# Swapping side chains on a nanobody against a YceI-like protein

The target is a lipid/polyisoprenoid-binding YceI-like domain-containing protein from an unclassified Mangrovimonas.

Target sequence: MLLTVSSTTGTYKINVKIHPDSQLTIVGNTNINKFNCGFDSKTLEEPIPVEFRRKGDNIYFKKAKLKLNTYLFDCGKKLINKDFQDLIKAETYPDIYLILKEVIPSTTDKNLVNAKVDFKIAGKTKEYTVPVTYDGKDDLSISGKLQLNIRDFDLENPKKLMGLIKVDDVITINFNLHIDTI

Starting nanobody, numbered sequentially along its chain: QVQLVESVGGLVQPGDSLRLSCAASGPSKILFAMAWFRQVPGKEREFVSHIWVDGYTKYADSVEGRFTISRDSAKRTVYLQMNTLAPEDTAAYYCAATSSLARRLTDPGAYDSWGQGTLVTVSS

Predicted structure:
């Protein structure tokens, strides 16, 4: 009566929902100040289909894609919002995509995993290994920080005030995501 | 929140078989893995076997070929069939489960829910 179902050719499929209290921010610097652009996580209403398989301790994803509409980032000021949208070419490429490829748990820190994620920004795709810390309690909560250079996507900050304001090409992405499986 | 209740263990003779079960109750979240660990007094909790949500299994070397883990997803229950028992299998057996996707499943720290344990004694 005990049945073991093994799908060696298949993947496991779930739907995940990103909780609206999740936070995703992009932090940038100029020679005179910092700015923060937060994504409006309340707009992530639709469940995300996720397909994955496990091999050993590693998780491989066949489908795990998050779409972030670039117009839903708020940098605190209307002019800064426009600068951000112009930088990432939002009119031509209105969405940023994050595509999770693989998760590898740390051998030394049991709450740390390394996530291989494809970032598609302004029509260019680059893979990053993102260190992710997670709390394995009742709710799946993950957090992390990633620095990336916009030049990886062939993007360049414009000079402001005839070069008196210089925007750093390196940005920091901070996230704290609360995820429910459905 | 997820609660795990193991079946009653027992006292058996060498060479005997015993089957343990463990049922999960509480929130209906997905349990991505269920597992069995065991502990002999004075020693650390030892991995025995785990089963992934898709049915993939792993066993400690000391039990491979003798023990079989299985699960019934509809009943949220994991089983451990223990064959050819020997005195060195005497231990408290603990059921464990995790709702976390990316954990090192041979590590007890990967599991967020634990049963109270059930004693299996193999006479010497």
């Amino acid at each position: 009566m005990l049945l073991t179902v093994s799908s060696t050719t298949g993947t496991y499929k779930i739907n995940v929902k990103i909780h609206p209290d999740s936070q995703l921010t992009i932090v940038g610097n100029t020679n005179i100040n910092k700015f923060n652009c937060g994504f409006d996580s309340k707009t992530l209403e639709e469940p995300i289909p996720v397909e994955f398989r496990r091999k050993g301790d590693n998780i491989y994803f066949k489908k795990a894609k998050l779409k972030l509409n670039t117009y839903l980032f708020d940098c605190g000021k209307k002019l800064i919002n426009k600068d951000f949208q112009d930088l990432i070419k939002a009119e031509t490429y209105p969405d940023i995509y994050l595509i999770l490829k693989e998760v590898i748990p740390s051998t030394t820190d049991k709450n740390l995993v390394n996530a291989k994620v494809d970032f598609k920004i302004a029509g260019k795709t680059k893979e990053y290994t993102v260190p992710v810390t997670y709390d394995g309690k009742d709710d799946l909560s993950i957090s992390g920080k990633l620095q990336l250079n916009i030049r990886d996507f062939d993007l360049e900050n414009p000079k402001k005030l005839m070069g008196l304001i210089k925007v750093d090409d390196v940005i920091t992405i901070n996230f704290n995501l609360h995820i429910d499986t459905i | 929140q997820v609660q795990l209740v193991e079946s009653v263990g027992g006292l058996v003779q060498p060479g005997d078989s015993l089957r343990l079960s463990c049922a999960a109750s509480g929130p209906s979240k997905i349990l991505f893995a269920m597992a069995w660990f065991r502990q002999v007094p004075g020693k650390e909790r030892e991995f025995v076997s785990h089963i992934w949500v898709d049915g993939y299994t792993k066993y400690a070397d000391s039990v491979e070929g003798r023990f079989t883990i299985s699960r019934d997803s509809a009943k949220r229950t994991v089983y451990l069939q223990m064959n050819t028992l020997a005195p060195e299998d005497t231990a408290a057996y603990y059921c464990a489960a995790t709702s976390s996707l990316a954990r090192r499943l041979t590590d007890p720290g990967a599991y967020d829910s634990w049963g109270q344990g059930t004693l299996v004694t193999v006479s010497s």

Every structure and binding outcome here comes from computation, not measurement.

## Leucine in place of Phe32, glycine in place of Ser99, proline in place of Leu105

The binder's Phe32 (CDR1) rests against target Ile14 and Phe52. In CDR3, Leu105 meets target Arg54, while Ser99 has no regular partner. What do these swaps do?

Result: a large predicted loss, with no reliable pose. Glycine and proline may both disturb CDR3's shape.

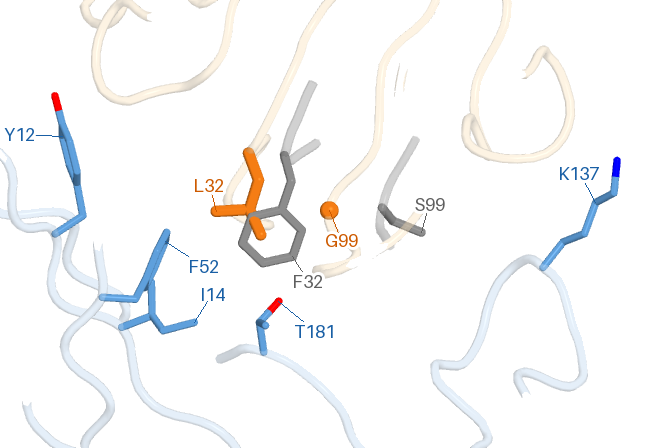
Leu32 and Gly99 with target Tyr12, Ile14, Phe52 and Lys137 (old side chains gray, new orange, target blue). In every panel, a dashed line is a polar contact in that particular model; some don't hold up in repeat predictions, and the text doesn't count them.

## Aspartate in place of Ser99, serine in place of Ala102

Ala102 (CDR3) touches target Val103 and hydrogen-bonds through its backbone to target Tyr134. Does more polarity suit this loop?

Result: the predicted loss is large, and docking is uncertain. Serine may fit poorly among hydrophobic neighbours.

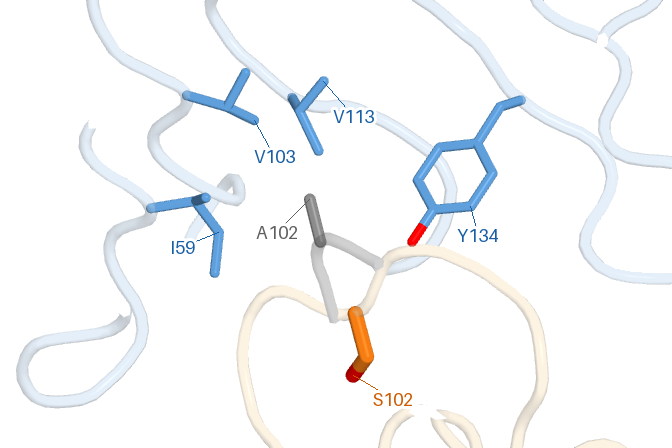
Ser102, overlaid on the earlier pose, with target Val103 and Tyr134.

## Glutamate in place of Ile30, tryptophan in place of Phe32, leucine in place of Trp52

Ile30 (CDR1) grazes target Tyr12, Ile14 and Thr181, while Trp52 (CDR2) covers target Phe52, Arg54 and Ile59. Can the bulk move to CDR1?

Result: another large predicted loss, leaving no dependable contacts to explain it.

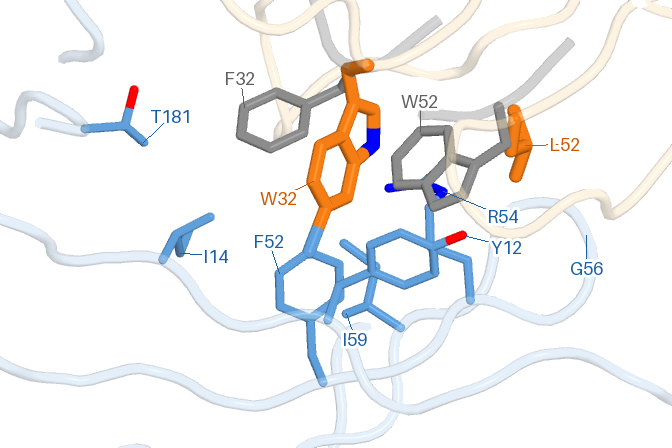
Trp32 and Leu52 with target Ile14, Phe52, Arg54 and Ile59.

## Isoleucine in place of Phe32 and Gly55

Gly55 (CDR2) has no lasting contact, whereas Phe32 meets target Ile14 and Phe52. Do branched side chains fit?

Result: the variant finds no convincing pose, a large predicted loss. Either swap could be responsible.

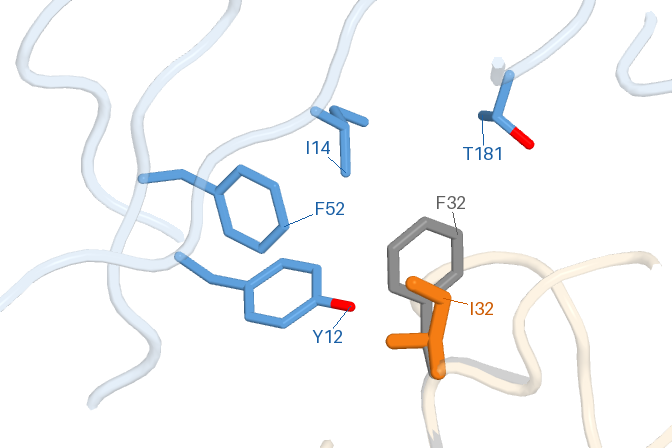
Ile32, overlaid on the earlier pose, with target Ile14 and Phe52.

## Phenylalanine in place of Ala102, arginine in place of Asp107, asparagine in place of Gly109

Ala102 sits by target Val103 and Tyr134. Further along CDR3, Asp107 and Gly109 skim target Lys110. Is there room for larger residues?

Result: a predicted gain, making this the working design. Phe102 keeps its backbone bond and reaches target Ile59, Phe61, Val103, Val113 and Tyr134, plausibly filling a hydrophobic hollow. Arg107 hydrogen-bonds to target Thr107's backbone, and the binder's Asp54 and Tyr56 gain backbone partners too, so the credit cannot be assigned to one swap.

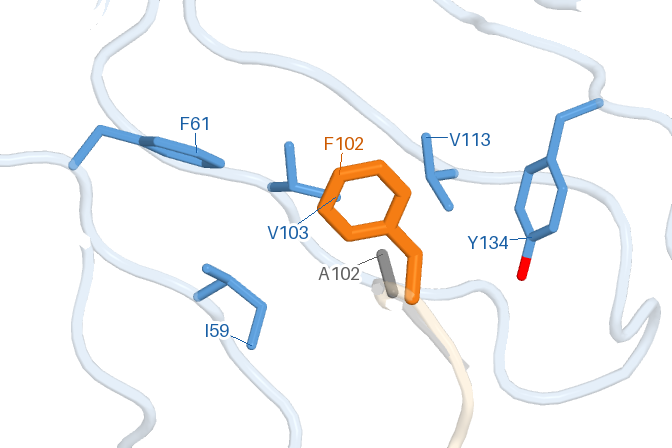
Phe102 with target Ile59, Phe61, Val103, Val113 and Tyr134.

## Proline in place of Phe32, histidine in place of Tyr56

Phe32 now only brushes target Tyr12 and Phe52. Tyr56 (CDR2) lies along target Arg54 and Gly56, hydrogen-bonding to the latter's backbone. Will smaller rings serve?

Result: a large predicted loss, without a trustworthy pose. Histidine may be too short for tyrosine's bond.

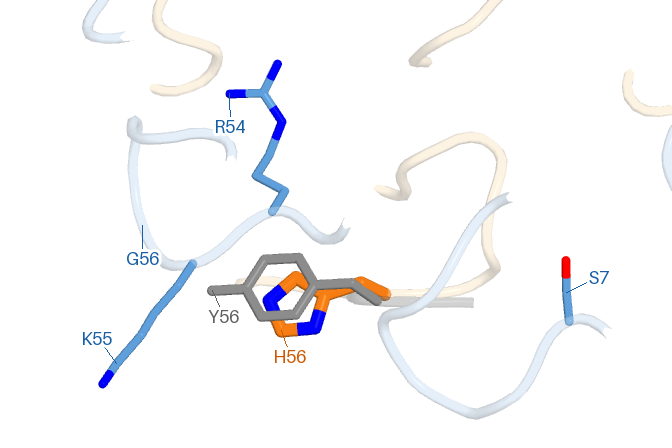
His56 with target Arg54, Lys55 and Gly56.

## Aspartate in place of Trp52, leucine in place of Tyr56, methionine in place of Leu101

Trp52 and Leu101 (CDR3) both press on target Phe52, and Tyr56 holds target Gly56. Can the binder spare two aromatics?

Result: no clear pose emerges, and the predicted loss is large. Aspartate probably suits the oily patch poorly.

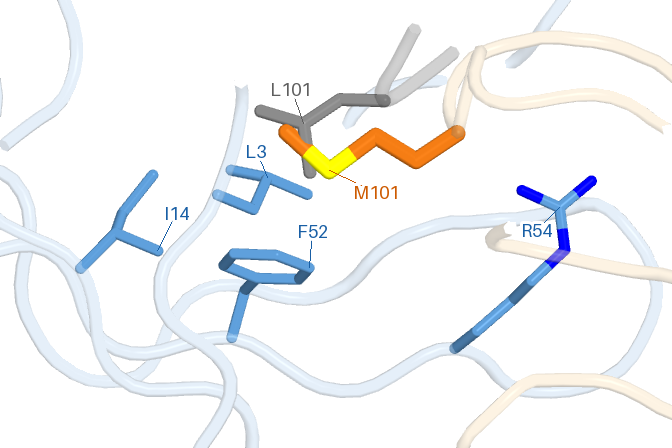
Met101 with target Ile14, Phe52 and Arg54.

## Glutamate in place of Asp54, tryptophan in place of Tyr56

Asp54 (CDR2) and Tyr56 hydrogen-bond to the target backbone at Arg54 and Gly56, respectively. Does extra reach help?

Result: a predicted loss. Glu54 bonds instead to target Thr9 and Tyr12, while Trp56 has no consistent partner. The original pair apparently matches this backbone better.

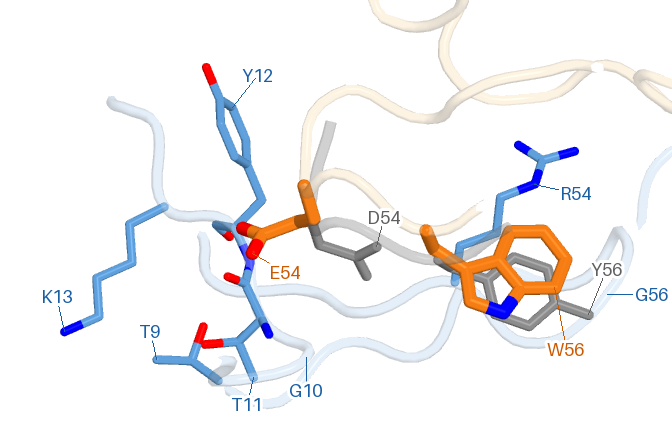
Glu54 and Trp56 with target Thr9, Tyr12, Arg54 and Gly56.

## Phenylalanine in place of Tyr56, isoleucine in place of Arg103

Tyr56 bonds to target Gly56. Arg103 (CDR3) hydrogen-bonds to target Arg54, Lys110, Tyr134 and Gly136, though Lys110 shares its positive charge. How do nonpolar replacements fare?

Result: the variant shows a predicted loss, and its pose shifts. Ile103 finds target Val103, Pro105, Val113 and Tyr134, but the binder's Trp52 and Phe102 leave target Ile59. Phe56 lacks the hydroxyl for bonding to Gly56, which may contribute.

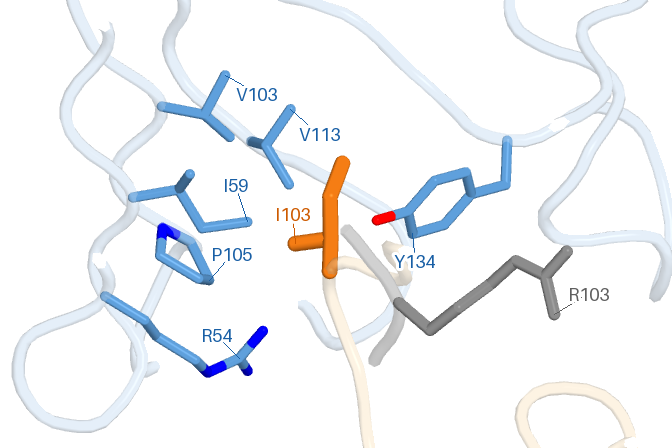
Ile103 with target Val103, Pro105, Val113 and Tyr134, the old binder overlaid on the new pose.

## Serine in place of Arg103, glutamate in place of Arg104

Next to Arg103 and its hydrogen bonds, Arg104 forms a salt bridge with target Asp57 and bonds to the backbone of target Pro105 and Ser106. Are these positive charges dispensable?

Result: a large predicted loss, with placement unresolved. Glu104 would likely repel Asp57.

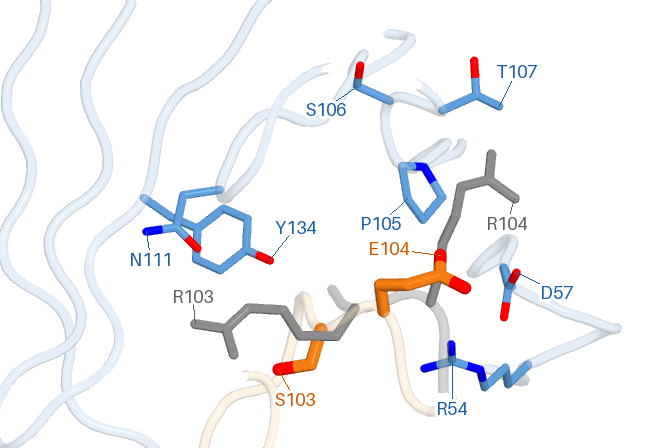
Ser103 and Glu104 with target Arg54, Asp57, Pro105 and Tyr134.

## Phenylalanine in place of Trp52, valine in place of Arg103

Trp52 spans target Phe52, Arg54 and Ile59, and Arg103 lies against target Lys110 and Tyr134. What happens when both shrink?

Result: a large predicted gain, and the working design takes both swaps. The binder's Phe52 keeps the same three partners, while Val103 retains only the backbone bond to target Arg54. Relieving repulsion from Lys110 may help, but cannot be the whole story, since the isoleucine and serine variants also removed that charge.

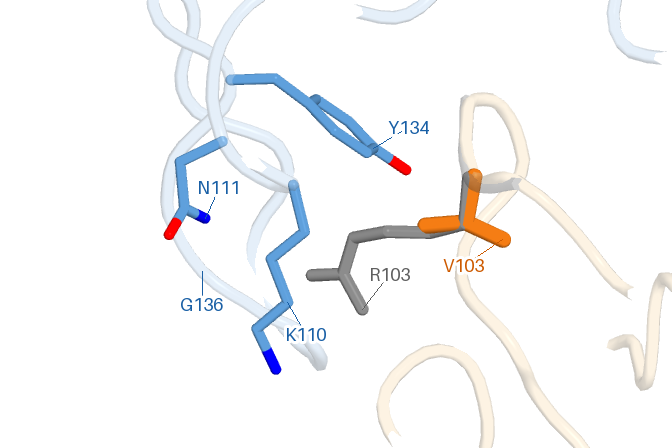
Binder Val103 with target Lys110, Asn111, Tyr134 and Gly136.

## Leucine in place of Phe32, tyrosine in place of Asp54 and Arg104

Phe32 touches target Phe52, Asp54 bonds to target Arg54's backbone, and Arg104 pairs with target Asp57. Can uncharged residues do these jobs?

Result: the predicted loss is large and the pose unreliable, perhaps because two polar anchors go at once.

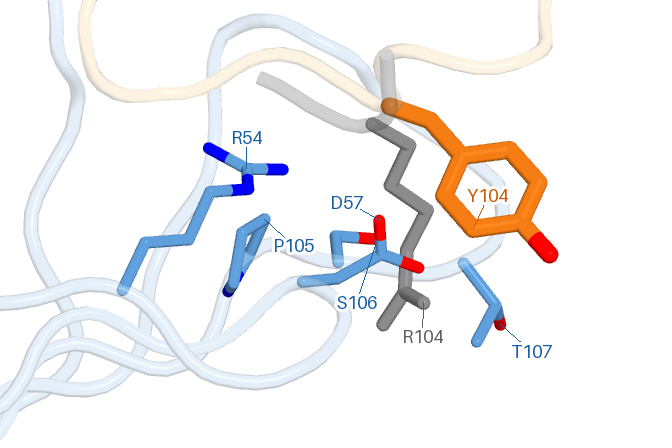
Tyr104, overlaid on the earlier pose, with target Asp57, Pro105, Ser106 and Thr107.

## Threonine in place of Gly55, histidine in place of Tyr56

Gly55 grazes target Thr8, and Tyr56 runs along target Arg54, Lys55 and Gly56. Does this turn tolerate remodelling?

Result: a large predicted loss. Both new residues make only glancing contact, and the binder's Asp54 and position 56 lose their bonds to the target backbone. CDR2 seems to have slipped.

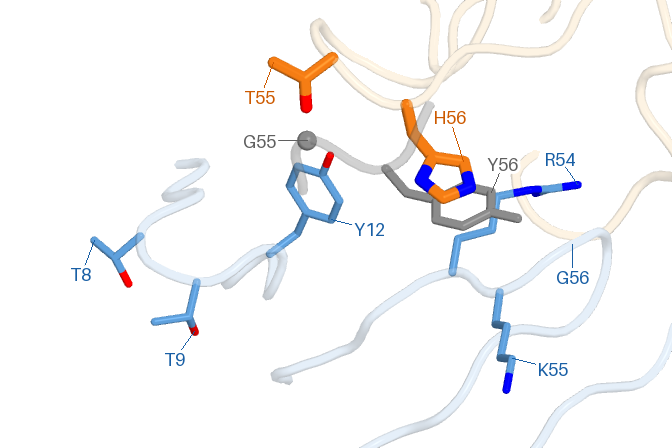
Thr55 and His56 with target Tyr12, Arg54, Lys55 and Gly56.

## Arginine in place of Lys29 and Thr106, glutamate in place of Lys58

Lys29 (CDR1) skims target Asp138, while Lys58 (CDR2) and Thr106 (CDR3) have no regular partners. Do peripheral charges matter?

Result: this variant brings a predicted gain and becomes the working design. Arg29 brushes target Lys137 and Asp138, Glu58 brushes target Gly56, and Arg106 stays free. Such faint contacts do not explain the gain.

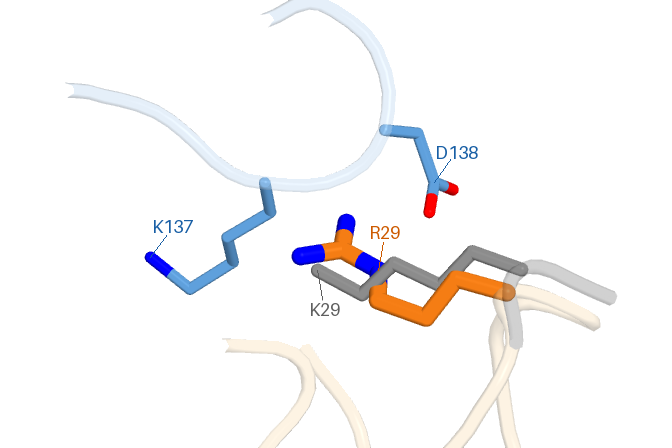
Arg29 with target Lys137 and Asp138.

## Tyrosine in place of His50, isoleucine in place of Leu105

His50 (CDR2) lightly touches target Arg54, and Leu105 leans on it. Can that arginine be held more closely?

Result: a predicted loss. Both new residues contact Arg54, and Ile105's backbone bonds to target Asp57. However, Tyr56 no longer rests on target Gly56, which may outweigh the additions.

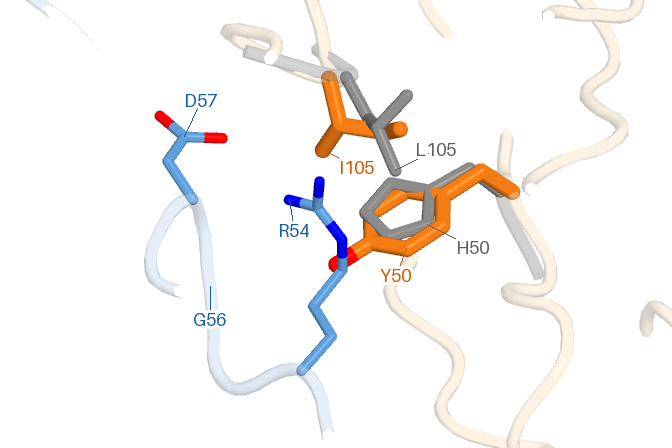
Tyr50 and Ile105 with target Arg54, Gly56 and Asp57.

## Glutamate in place of Tyr56, alanine in place of Ser99

Tyr56 contacts target Thr8 and Arg54 through Gly56, and Ser99 now meets target Lys137. Would an acid suit the basic stretch beside Tyr56?

Result: the prediction is a loss. Glu56 touches only Arg54, with no salt bridge, and Ala99 just grazes target Gly136. Tyrosine's shape and hydroxyl seem more useful than charge.

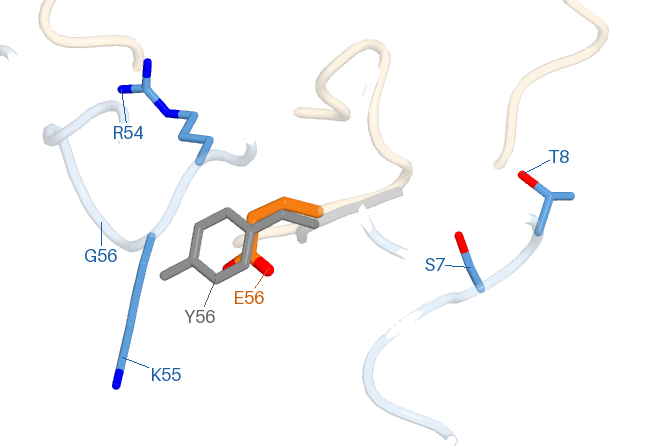
Glu56 with target Thr8, Arg54, Lys55 and Gly56.

## Alanine in place of Asp54, tyrosine in place of Arg104, leucine in place of Asp112

Asp54 bonds to target Arg54's backbone. Arg104 and Asp112 (CDR3) form salt bridges with target Asp57 and Lys137, respectively. Is nonpolar contact enough?

Result: a large predicted loss. Tyr104 and Leu112 keep their neighbours, but both bridges vanish and Ala54 disengages. These polar links probably matter, at least collectively.

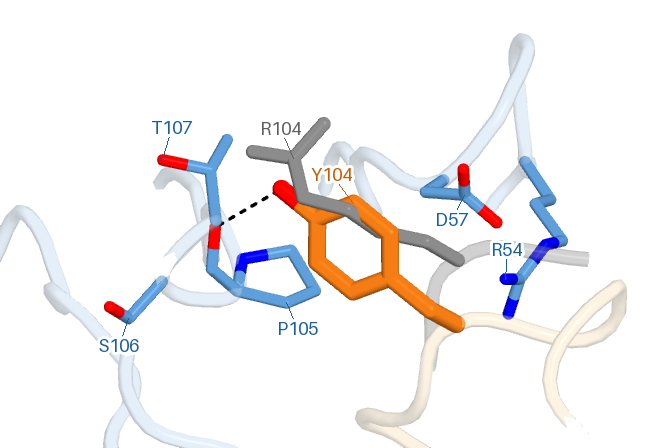
Tyr104 with target Asp57, Pro105, Ser106 and Thr107.

## Alanine in place of Phe32, serine in place of Leu101, proline in place of Asn109

Phe32 and Leu101 flank target Phe52, and Asn109's backbone bonds to target Lys110. Can all three be pared back?

Result: the pose becomes uncertain, with a large predicted loss. The smaller residues likely leave target Phe52 uncovered.

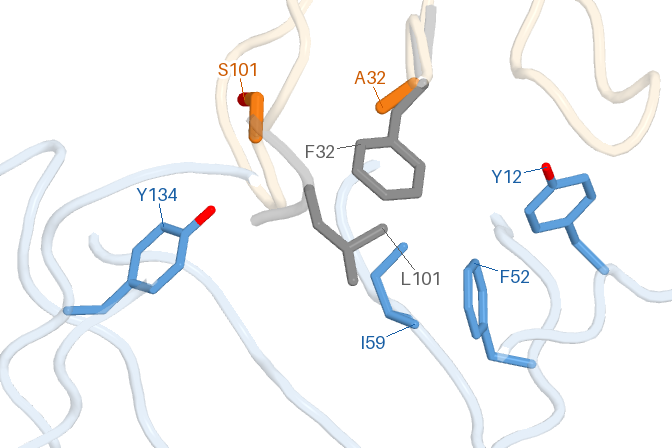
Ala32 and Ser101, overlaid on the earlier pose, with target Tyr12, Phe52 and Ile59.

## What this target wants

The best design carries Arg29, Phe52, Glu58, Phe102, Val103, Arg106, Arg107 and Asn109. It shows a large predicted gain over the start, with a confidently modelled interface.

Final sequence: QVQLVESVGGLVQPGDSLRLSCAASGPSRILFAMAWFRQVPGKEREFVSHIFVDGYTEYADSVEGRFTISRDSAKRTVYLQMNTLAPEDTAAYYCAATSSLFVRLRRPNAYDSWGQGTLVTVSS

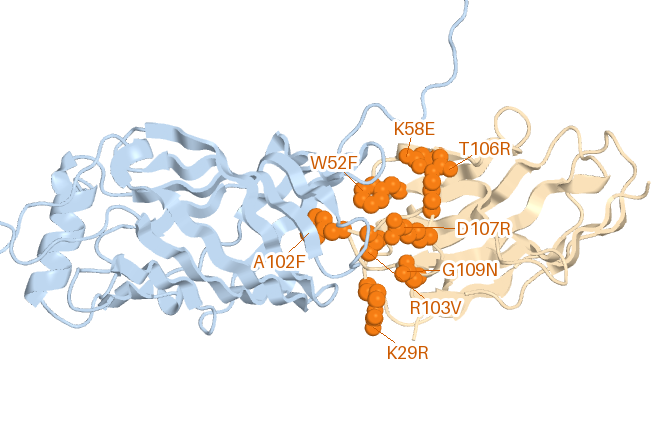
The final complex, with the target pale blue, the binder pale orange and changed side chains as orange spheres.

The predictions favor a hydrophobic centre: binder Phe32, Phe52 and Leu101 around target Phe52, and binder Phe102 against target Ile59, Phe61, Val103 and Tyr134. Compact valine suits binder position 103, at least alongside phenylalanine at 52.

Around that centre, they favor specific polar partners. Binder Asp54 and Tyr56 bond to the target backbone at Arg54 and Gly56, Arg107 and Asn109 reach target Thr107 and Lys110, and Arg104 and Asp112 pair with target Asp57 and Lys137.

They disfavor polar residues in the centre and giving up the salt bridges. Every variant replacing Phe32, Asp54, Tyr56 or Arg104 shows a predicted loss, although each includes other swaps, so no position is tested alone.